The starting design is a nanobody against 3-deoxy-D-manno-octulosonic acid kinase from Pasteurellaceae, possibly a single domain of the enzyme. Every structure and binding outcome here comes from prediction rather than measurement.

Target: MTALLQTQKLAGETWQQIGRLIRQLHDLQICHTDLNAHNILVQHTEAKQKCWLLDFDKCGEKSGNFWKAENLTRLHRSFVKETKRMKIQFTEQNWAELMSGYHQNFNKKDK

Starting nanobody: QVQLVESGGGLVQAGGSLRLSCAASGSIYRIDIMGWYRQAPGKQRDFLAVIFDSGSTEYADSVKGRFTISRDNAKNTAYLQMNSLKVEDTAVYYCAALENGEIYTTYWGQGTQVTVSS

In silico complex, binder last:
Amino acid sequence: MTALLQTQKLAGETWQQIGRLIRQLHDLQICHTDLNAHNILVQHTEAKQKCWLLDFDKCGEKSGNFWKAENLTRLHRSFVKETKRMKIQFTEQNWAELMSGYHQNFNKKDK
Amino acid sequence: QVQLVESGGGLVQAGGSLRLSCAASGSIYRIDIMGWYRQAPGKQRDFLAVIFDSGSTEYADSVKGRFTISRDNAKNTAYLQMNSLKVEDTAVYYCAALENGEIYTTYWGQGTQVTVSS
């Protein structure tokens, strides 16, 4: 996603989808040990942006909750770093949108 | 919407084997992750095993070497082969799936009881 962000801004809903994806991994006790801006793929389709995670073979199991905050902190630092290094179009509002998606309640099966 | 149904639980003697199945049905696009979890009475739900779309697997240390996760992508079904069962393995076993439909969504089964007697 870093190459895309050099030329485009992502919609707030796309940032929320990224947050939602990470939350679901964490709820399954799956830690992506190399979680960073380069391991998130965003595909443009006609009217939609869809995200998914790369390098699942770098995922591992972790128990408890403390590692989840650190996993997110490292991702945040990755986006901040790439703003300076690769001039990606990322702002703290985009991080707030990601965190909004992360904190959405997904424990209910809906309906 | 995706529904997960576990089967294959039951009563087994220590040292025995069971094979659990988790069938996914409904409007399925792509299931990137299927996993097995368990919960004994009064305890938190424990991770056991996960299998990724790539075929890669991860196991909790407590079951490594005794349990094997596999999946049949054509049937959208995951399996947990449990060998050398111990009384400590007694729990409700849950299947989970992370499905990449319009957005990523986690689904859980209702659980199947496994009871290991000495």

Numbering runs sequentially along each chain, with no antibody scheme. CDR3 lies along the target helix bearing Q17, L21, Q24 and L28, and also reaches the target's K48, K50 and W52. Nanobody I33 in CDR1 and F52 in CDR2 meet target F56, while framework Y37 and W108 rest on target L28. Swaps are always in the nanobody, and each variant is built on and compared with the current lead.

## Variant 1: T106Q

With T106Q in CDR3, computed binding goes down. Threonine hydrogen-bonds to target Q24 through both backbone and side chain, and packs against L28. Glutamine keeps the backbone bond and reaches target D27, but gives up the other contacts. A short, branched residue seems to fit better against this helix.

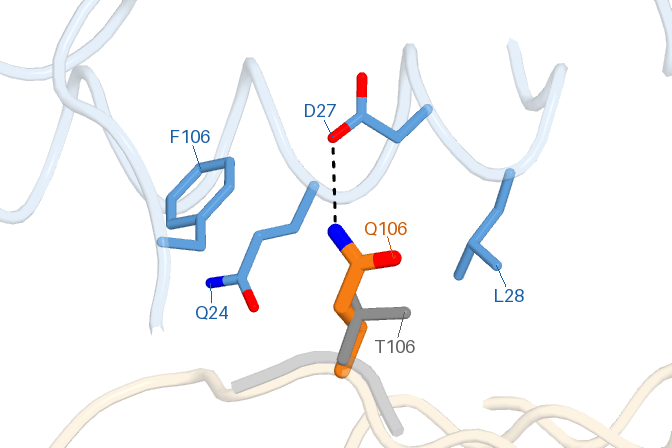
T106Q beside target Q24, D27 and L28, with the old side chain gray, the new one orange and target residues blue. Throughout, dashed lines are the polar contacts of just the one model drawn; only those that persist from model to model count as bonds in the text.

## Variant 2: I103P

I103P, also in CDR3, sends computed binding down. Isoleucine rests on target Q17, whereas proline only grazes R20. The lost packing probably matters, and proline may also constrain the loop awkwardly.

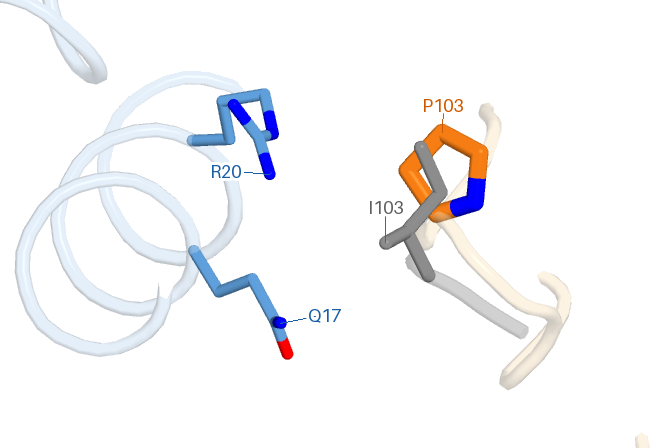
I103P with target Q17 and R20.

## Variant 3: L98A

Computed binding drops sharply with L98A. This CDR3 leucine packs against target Q24, and with alanine the nanobody cannot be placed reliably. Trimming it to a methyl group likely leaves a gap against the helix.

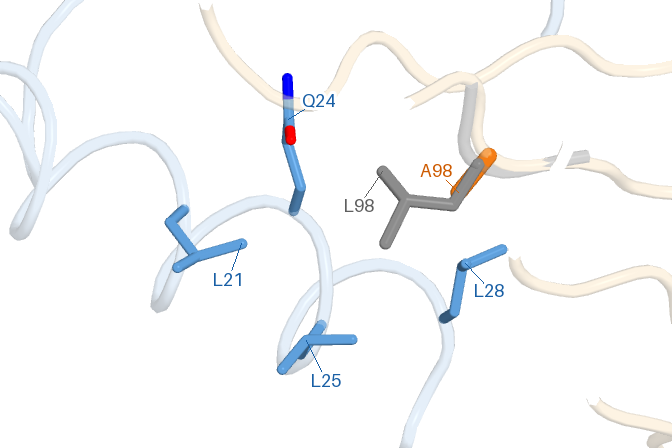
L98A facing target L21, Q24, L25 and L28.

## Variant 4: E58R

On swapping E58R in CDR2, computed binding goes up. Glutamate hardly reaches target C59 and G60. Arginine hydrogen-bonds to the backbone of D57 and C59 and lies against G60. Its length and hydrogen-bond donors plausibly suit exposed carbonyls, which glutamate cannot satisfy. This variant becomes the current lead.

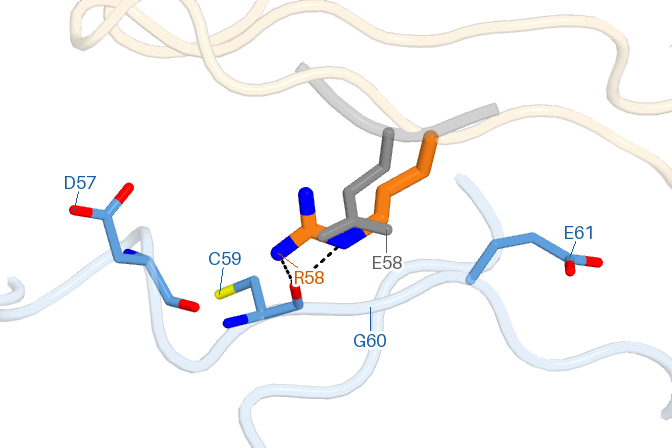
E58R near target D57, C59, G60 and E61.

## Variant 5: I103P

I103P, now alongside R58, takes computed binding down. Proline again trades packing on target Q17 for a glancing touch of R20. Nanobody N100 and E102 gain contacts with target K50, but Y29 and R30 leave target W52, and N100 loses its bond to the C51 backbone. The disturbance appears to spread beyond CDR3.

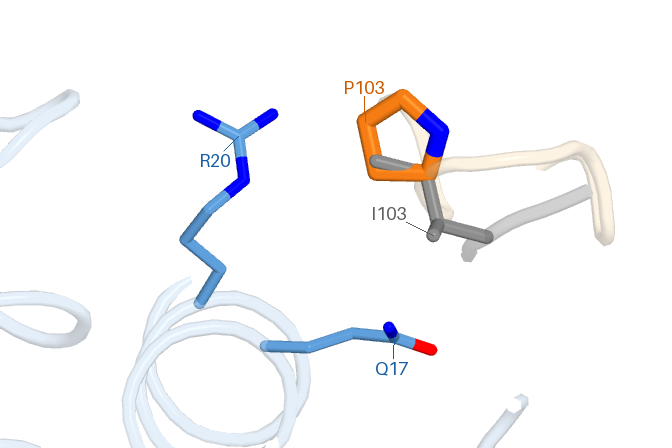
I103P in the R58 background, with target Q17 and R20.

## Variant 6: Y29L

Computed binding goes down with Y29L in CDR1. Tyrosine packs on target W52, while leucine finds no lasting partner. Nanobody R30 also leaves W52, and N100 exchanges its backbone-mediated bonds to target K50 and C51 for a different bond to K50. A broad ring probably covers the tryptophan better.

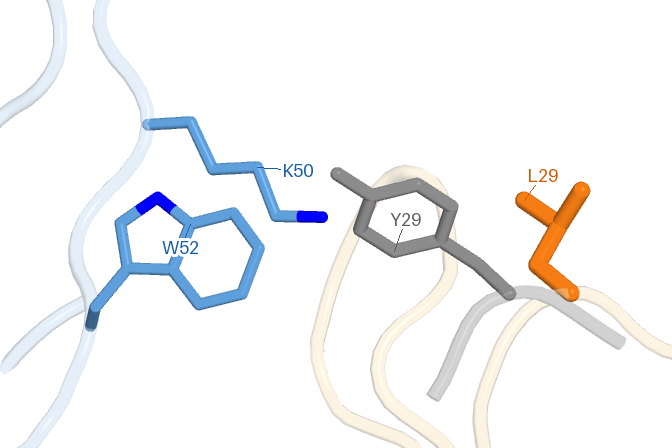
Y29L beside target K50 and W52.

## Variant 7: D32N

D32N in CDR1 leaves computed binding essentially unchanged. Both residues pack against target F56, although nanobody N100 loses its packing on W52. The charge seems to matter little here, and the current lead keeps D32.

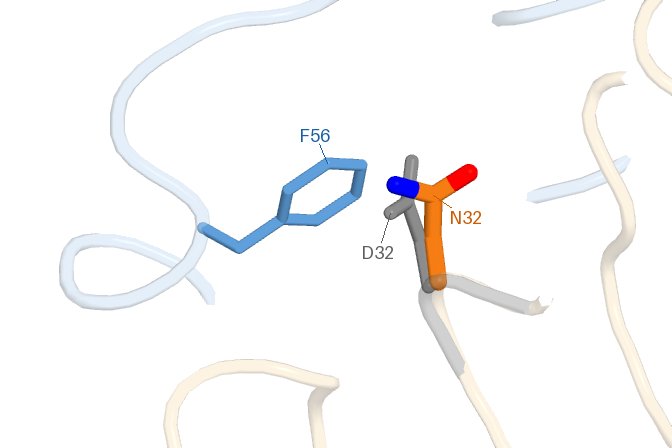
D32N against target F56.

## Variant 8: D32G and N100Q

Pairing D32G with N100Q in CDR3 brings computed binding far down. Glycine loses the contact with target F56. Asparagine hydrogen-bonds to target K50 and the C51 backbone and packs on W52, whereas the longer glutamine only brushes W52 and F56. Nanobody Y104 picks up a bond to C51, but Y29, S54 and G101 all lose contacts. Either swap could be responsible.

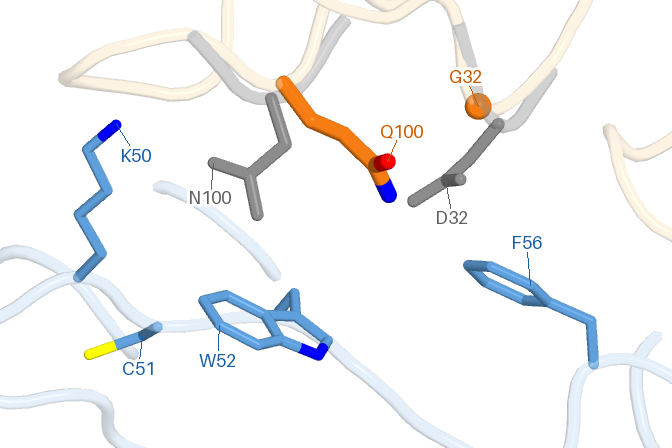
N100Q and D32G with target K50, C51, W52 and F56.

## Variant 9: F52L

F52L in CDR2 produces a large fall in computed binding. Phenylalanine spans target F56 and C59, but leucine reaches only F56. Nanobody S54, N100 and I103 also lose contacts with target D57, C51 and Q17, respectively. The ring may help seat the whole nanobody.

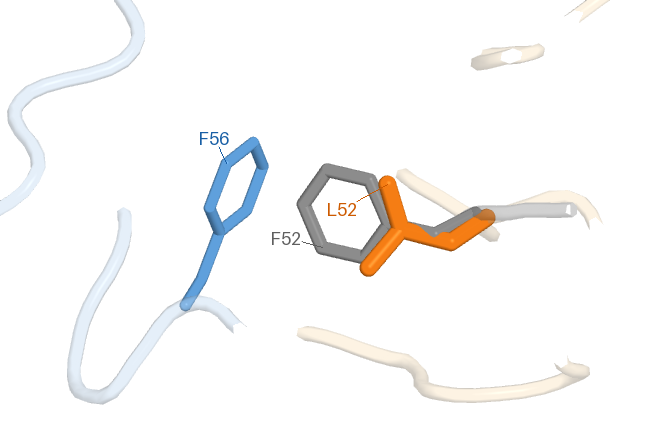
F52L near target F56, with the old binder laid onto the new pose.

## Variant 10: E102P and T105I

With E102P and T105I together in CDR3, computed binding goes down. Proline gives up the salt bridge to target K48 and scarcely meets K50. Position 105 goes from grazing target Q24 to bonding it through its backbone, and N100 gains a bond to K50, but Y29, R30 and D32 lose their packing. The salt bridge is a plausible cost, though neither swap is isolated.

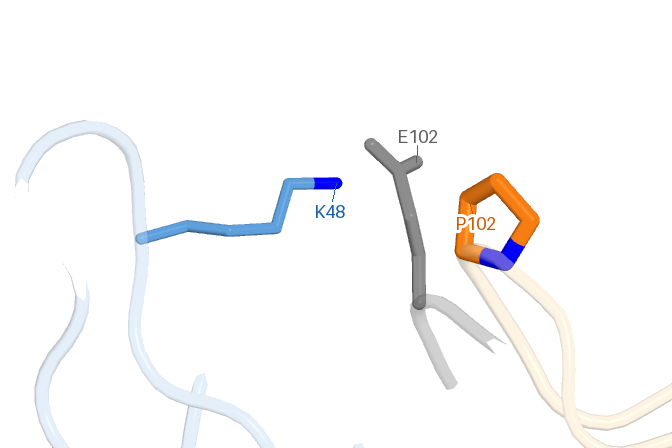
E102P with target K48.

## Variant 11: A96R

A96R, at the base of CDR3, sends computed binding steeply down. Alanine just reaches target L28, and arginine yields no dependable complex. A long, charged side chain is probably hard to bury beside that leucine.

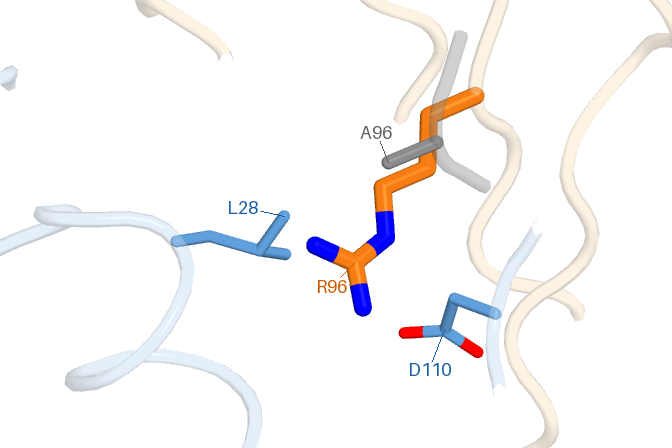
A96R with target L28 and D110.

## Variant 12: S56Y and R58H

Computed binding falls when S56Y and R58H are combined in CDR2. Serine's hydrogen bond to target D57 gives way to tyrosine packing on F56 and D57 and bonding to the D57 backbone. Histidine keeps target G60 but bonds to E61 instead of D57 and C59. Meanwhile nanobody Y29 leaves target W52, and D32 and I33 leave F56. The pair may gain local contacts at CDR1's expense.

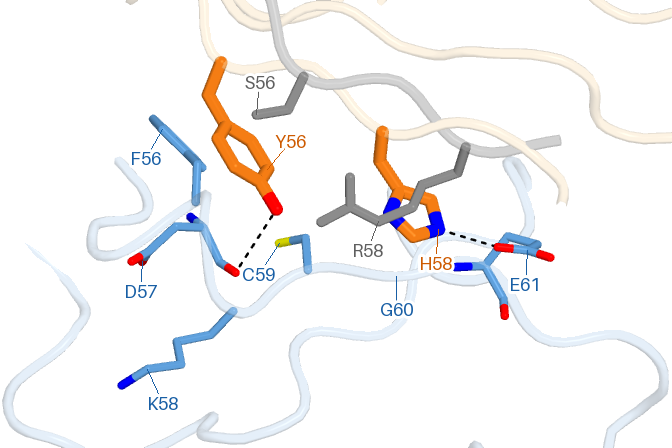
R58H and S56Y along target F56, D57, C59, G60 and E61.

## Variant 13: A96L

With A96L, computed binding goes up. Leucine packs against target L28, which alanine hardly touches. Given the arginine result, this space appears to welcome added bulk if it is nonpolar. The current lead now carries R58 and L96.

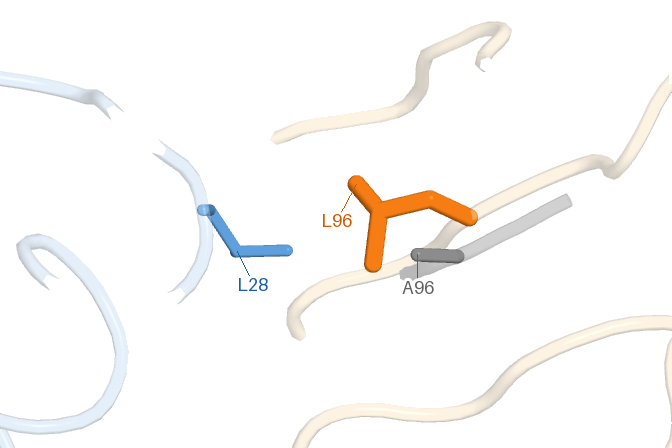
A96L beside target L28.

## Variant 14: F52Y

F52Y moves computed binding down. Tyrosine packs on target F56 and C59 just as phenylalanine does, and the only contact lost is between nanobody Y104 and target F56. The hydroxyl may be unwelcome in a nonpolar patch, but the contacts do not settle it.

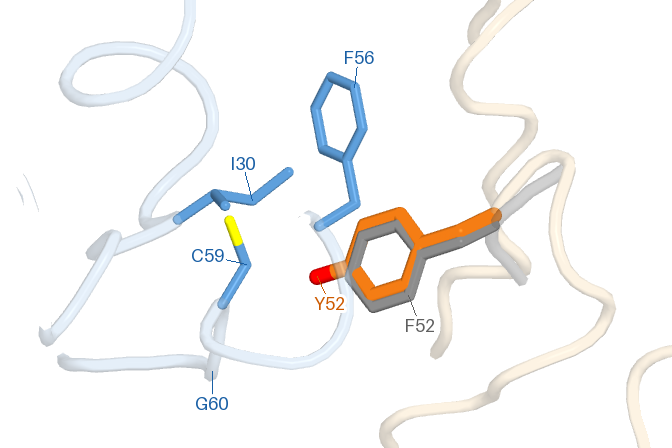
F52Y among target I30, F56, C59 and G60.

## Variant 15: R58I

Computed binding goes down heavily with R58I. Isoleucine packs along target C59, G60 and E61 but cannot make arginine's bonds to the backbone. Nanobody V50 gains target I30, while D32 and I33 lose F56 and S54 loses D57. Those backbone bonds seem to hold CDR2 in a way that packing cannot.

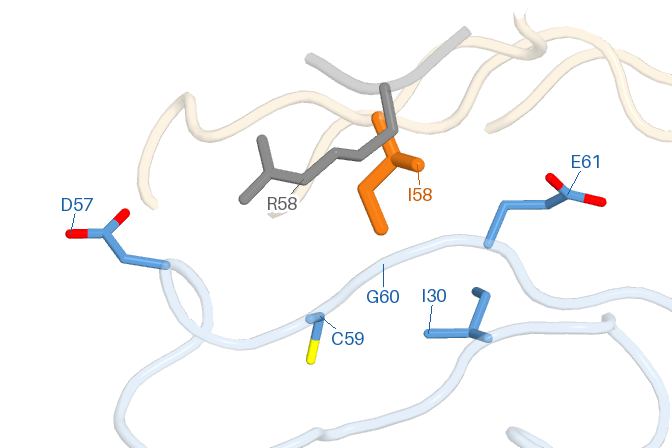
R58I with target I30, D57, C59, G60 and E61.

## Variant 16: Y104F

Y104F in CDR3 causes a steep drop in computed binding. In the current lead, tyrosine packs among target L21, W52 and F56, bonds to Q24 through its backbone, and hydrogen-bonds to the L53 backbone. With phenylalanine, no convincing pose emerges. Only the hydroxyl is missing, which points to the L53 bond as an anchor.

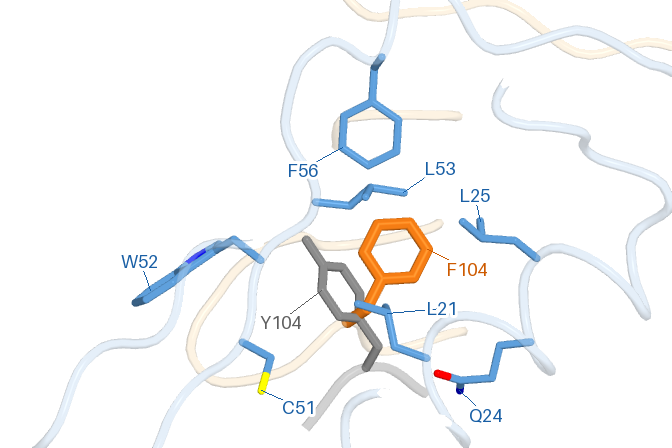
Y104F surrounded by target L21, Q24, W52, L53 and F56.

## Variant 17: Y104K

With Y104K, computed binding goes far down, and the docking is again uncertain. Lysine can donate hydrogen bonds, but it would bring a charge and no ring among target L21, W52 and F56. The pocket apparently needs both ring and hydroxyl.

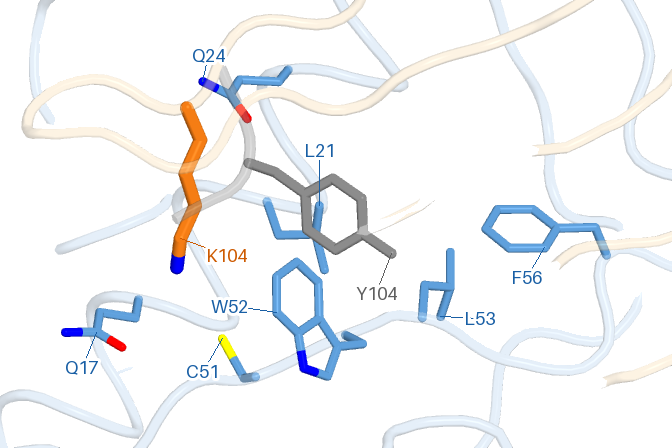
Y104K with target L21, Q24, W52, L53 and F56.

## Variant 18: V50H and F52Y

V50H and F52Y together in CDR2 lower computed binding greatly. Histidine packs on target I30, which valine only skims, and tyrosine keeps F56 and C59, but nanobody Y37 loses its packing on target L28. F52Y alone costs less, so histidine likely adds to the penalty, perhaps by crowding a nonpolar spot.

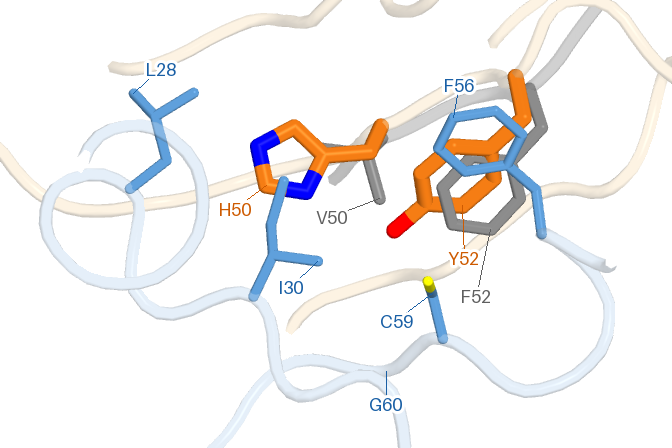
F52Y and V50H near target L28, I30, F56 and C59.

## Variant 19: L96I and L98F

Combining L96I and L98F in CDR3 sends computed binding up. Isoleucine keeps leucine's packing on target L28. Phenylalanine retains target Q24 and extends to L25 and F56. The larger ring is the tempting explanation, but neither swap is tried alone. Both are carried forward.

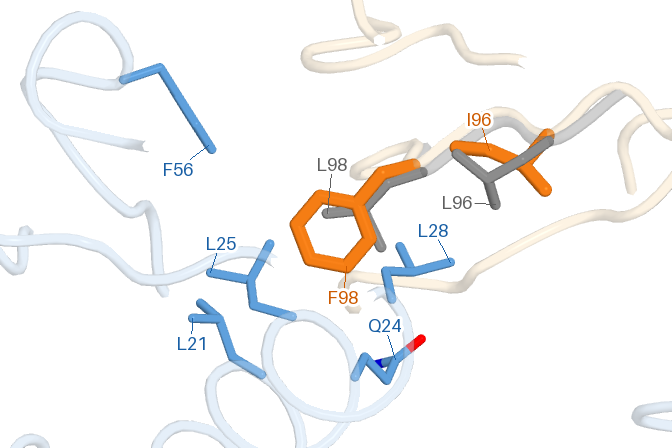
L98F and L96I facing target L21, Q24, L25, L28 and F56.

## What this target wants

The best design carries E58R, A96I and L98F relative to the start. Its modelled interface is confident, and its computed binding is far higher.

Final nanobody: QVQLVESGGGLVQAGGSLRLSCAASGSIYRIDIMGWYRQAPGKQRDFLAVIFDSGSTRYADSVKGRFTISRDNAKNTAYLQMNSLKVEDTAVYYCIAFENGEIYTTYWGQGTQVTVSS

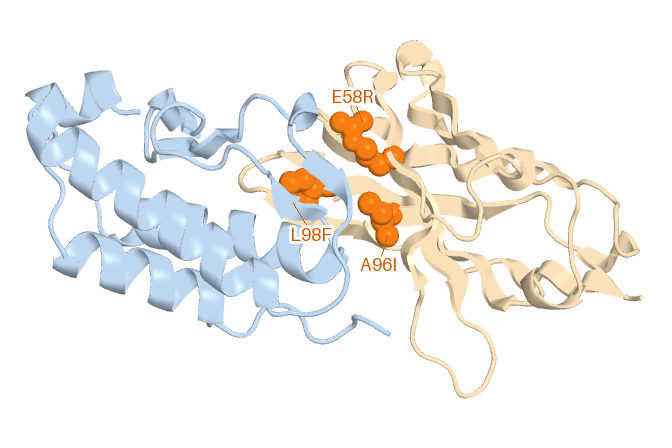
The final complex, with the target pale blue, the nanobody pale orange and side chains that differ from the start as orange spheres.

The predictions favor nonpolar cover for target L25, L28 and F56: leucine or isoleucine at nanobody position 96, a large hydrophobe at 98 (phenylalanine in the best design), and phenylalanine at 52. They also favor hydrogen bonds to exposed target backbone, from Y104 to L53 and from R58 to D57 and C59.

Around these, the models prefer nanobody Y29 on target W52, I103 on Q17 and T106 on Q24 and L28. Nanobody N100 and E102 look worth keeping, though they are only changed in pairs, and position 32 accepts aspartate or asparagine.

The swaps to avoid, by these predictions, are arginine at 96, alanine at 98, proline at 103, isoleucine at 58, leucine or tyrosine at 52, probably histidine at 50, and any that cost Y104 its ring or hydroxyl.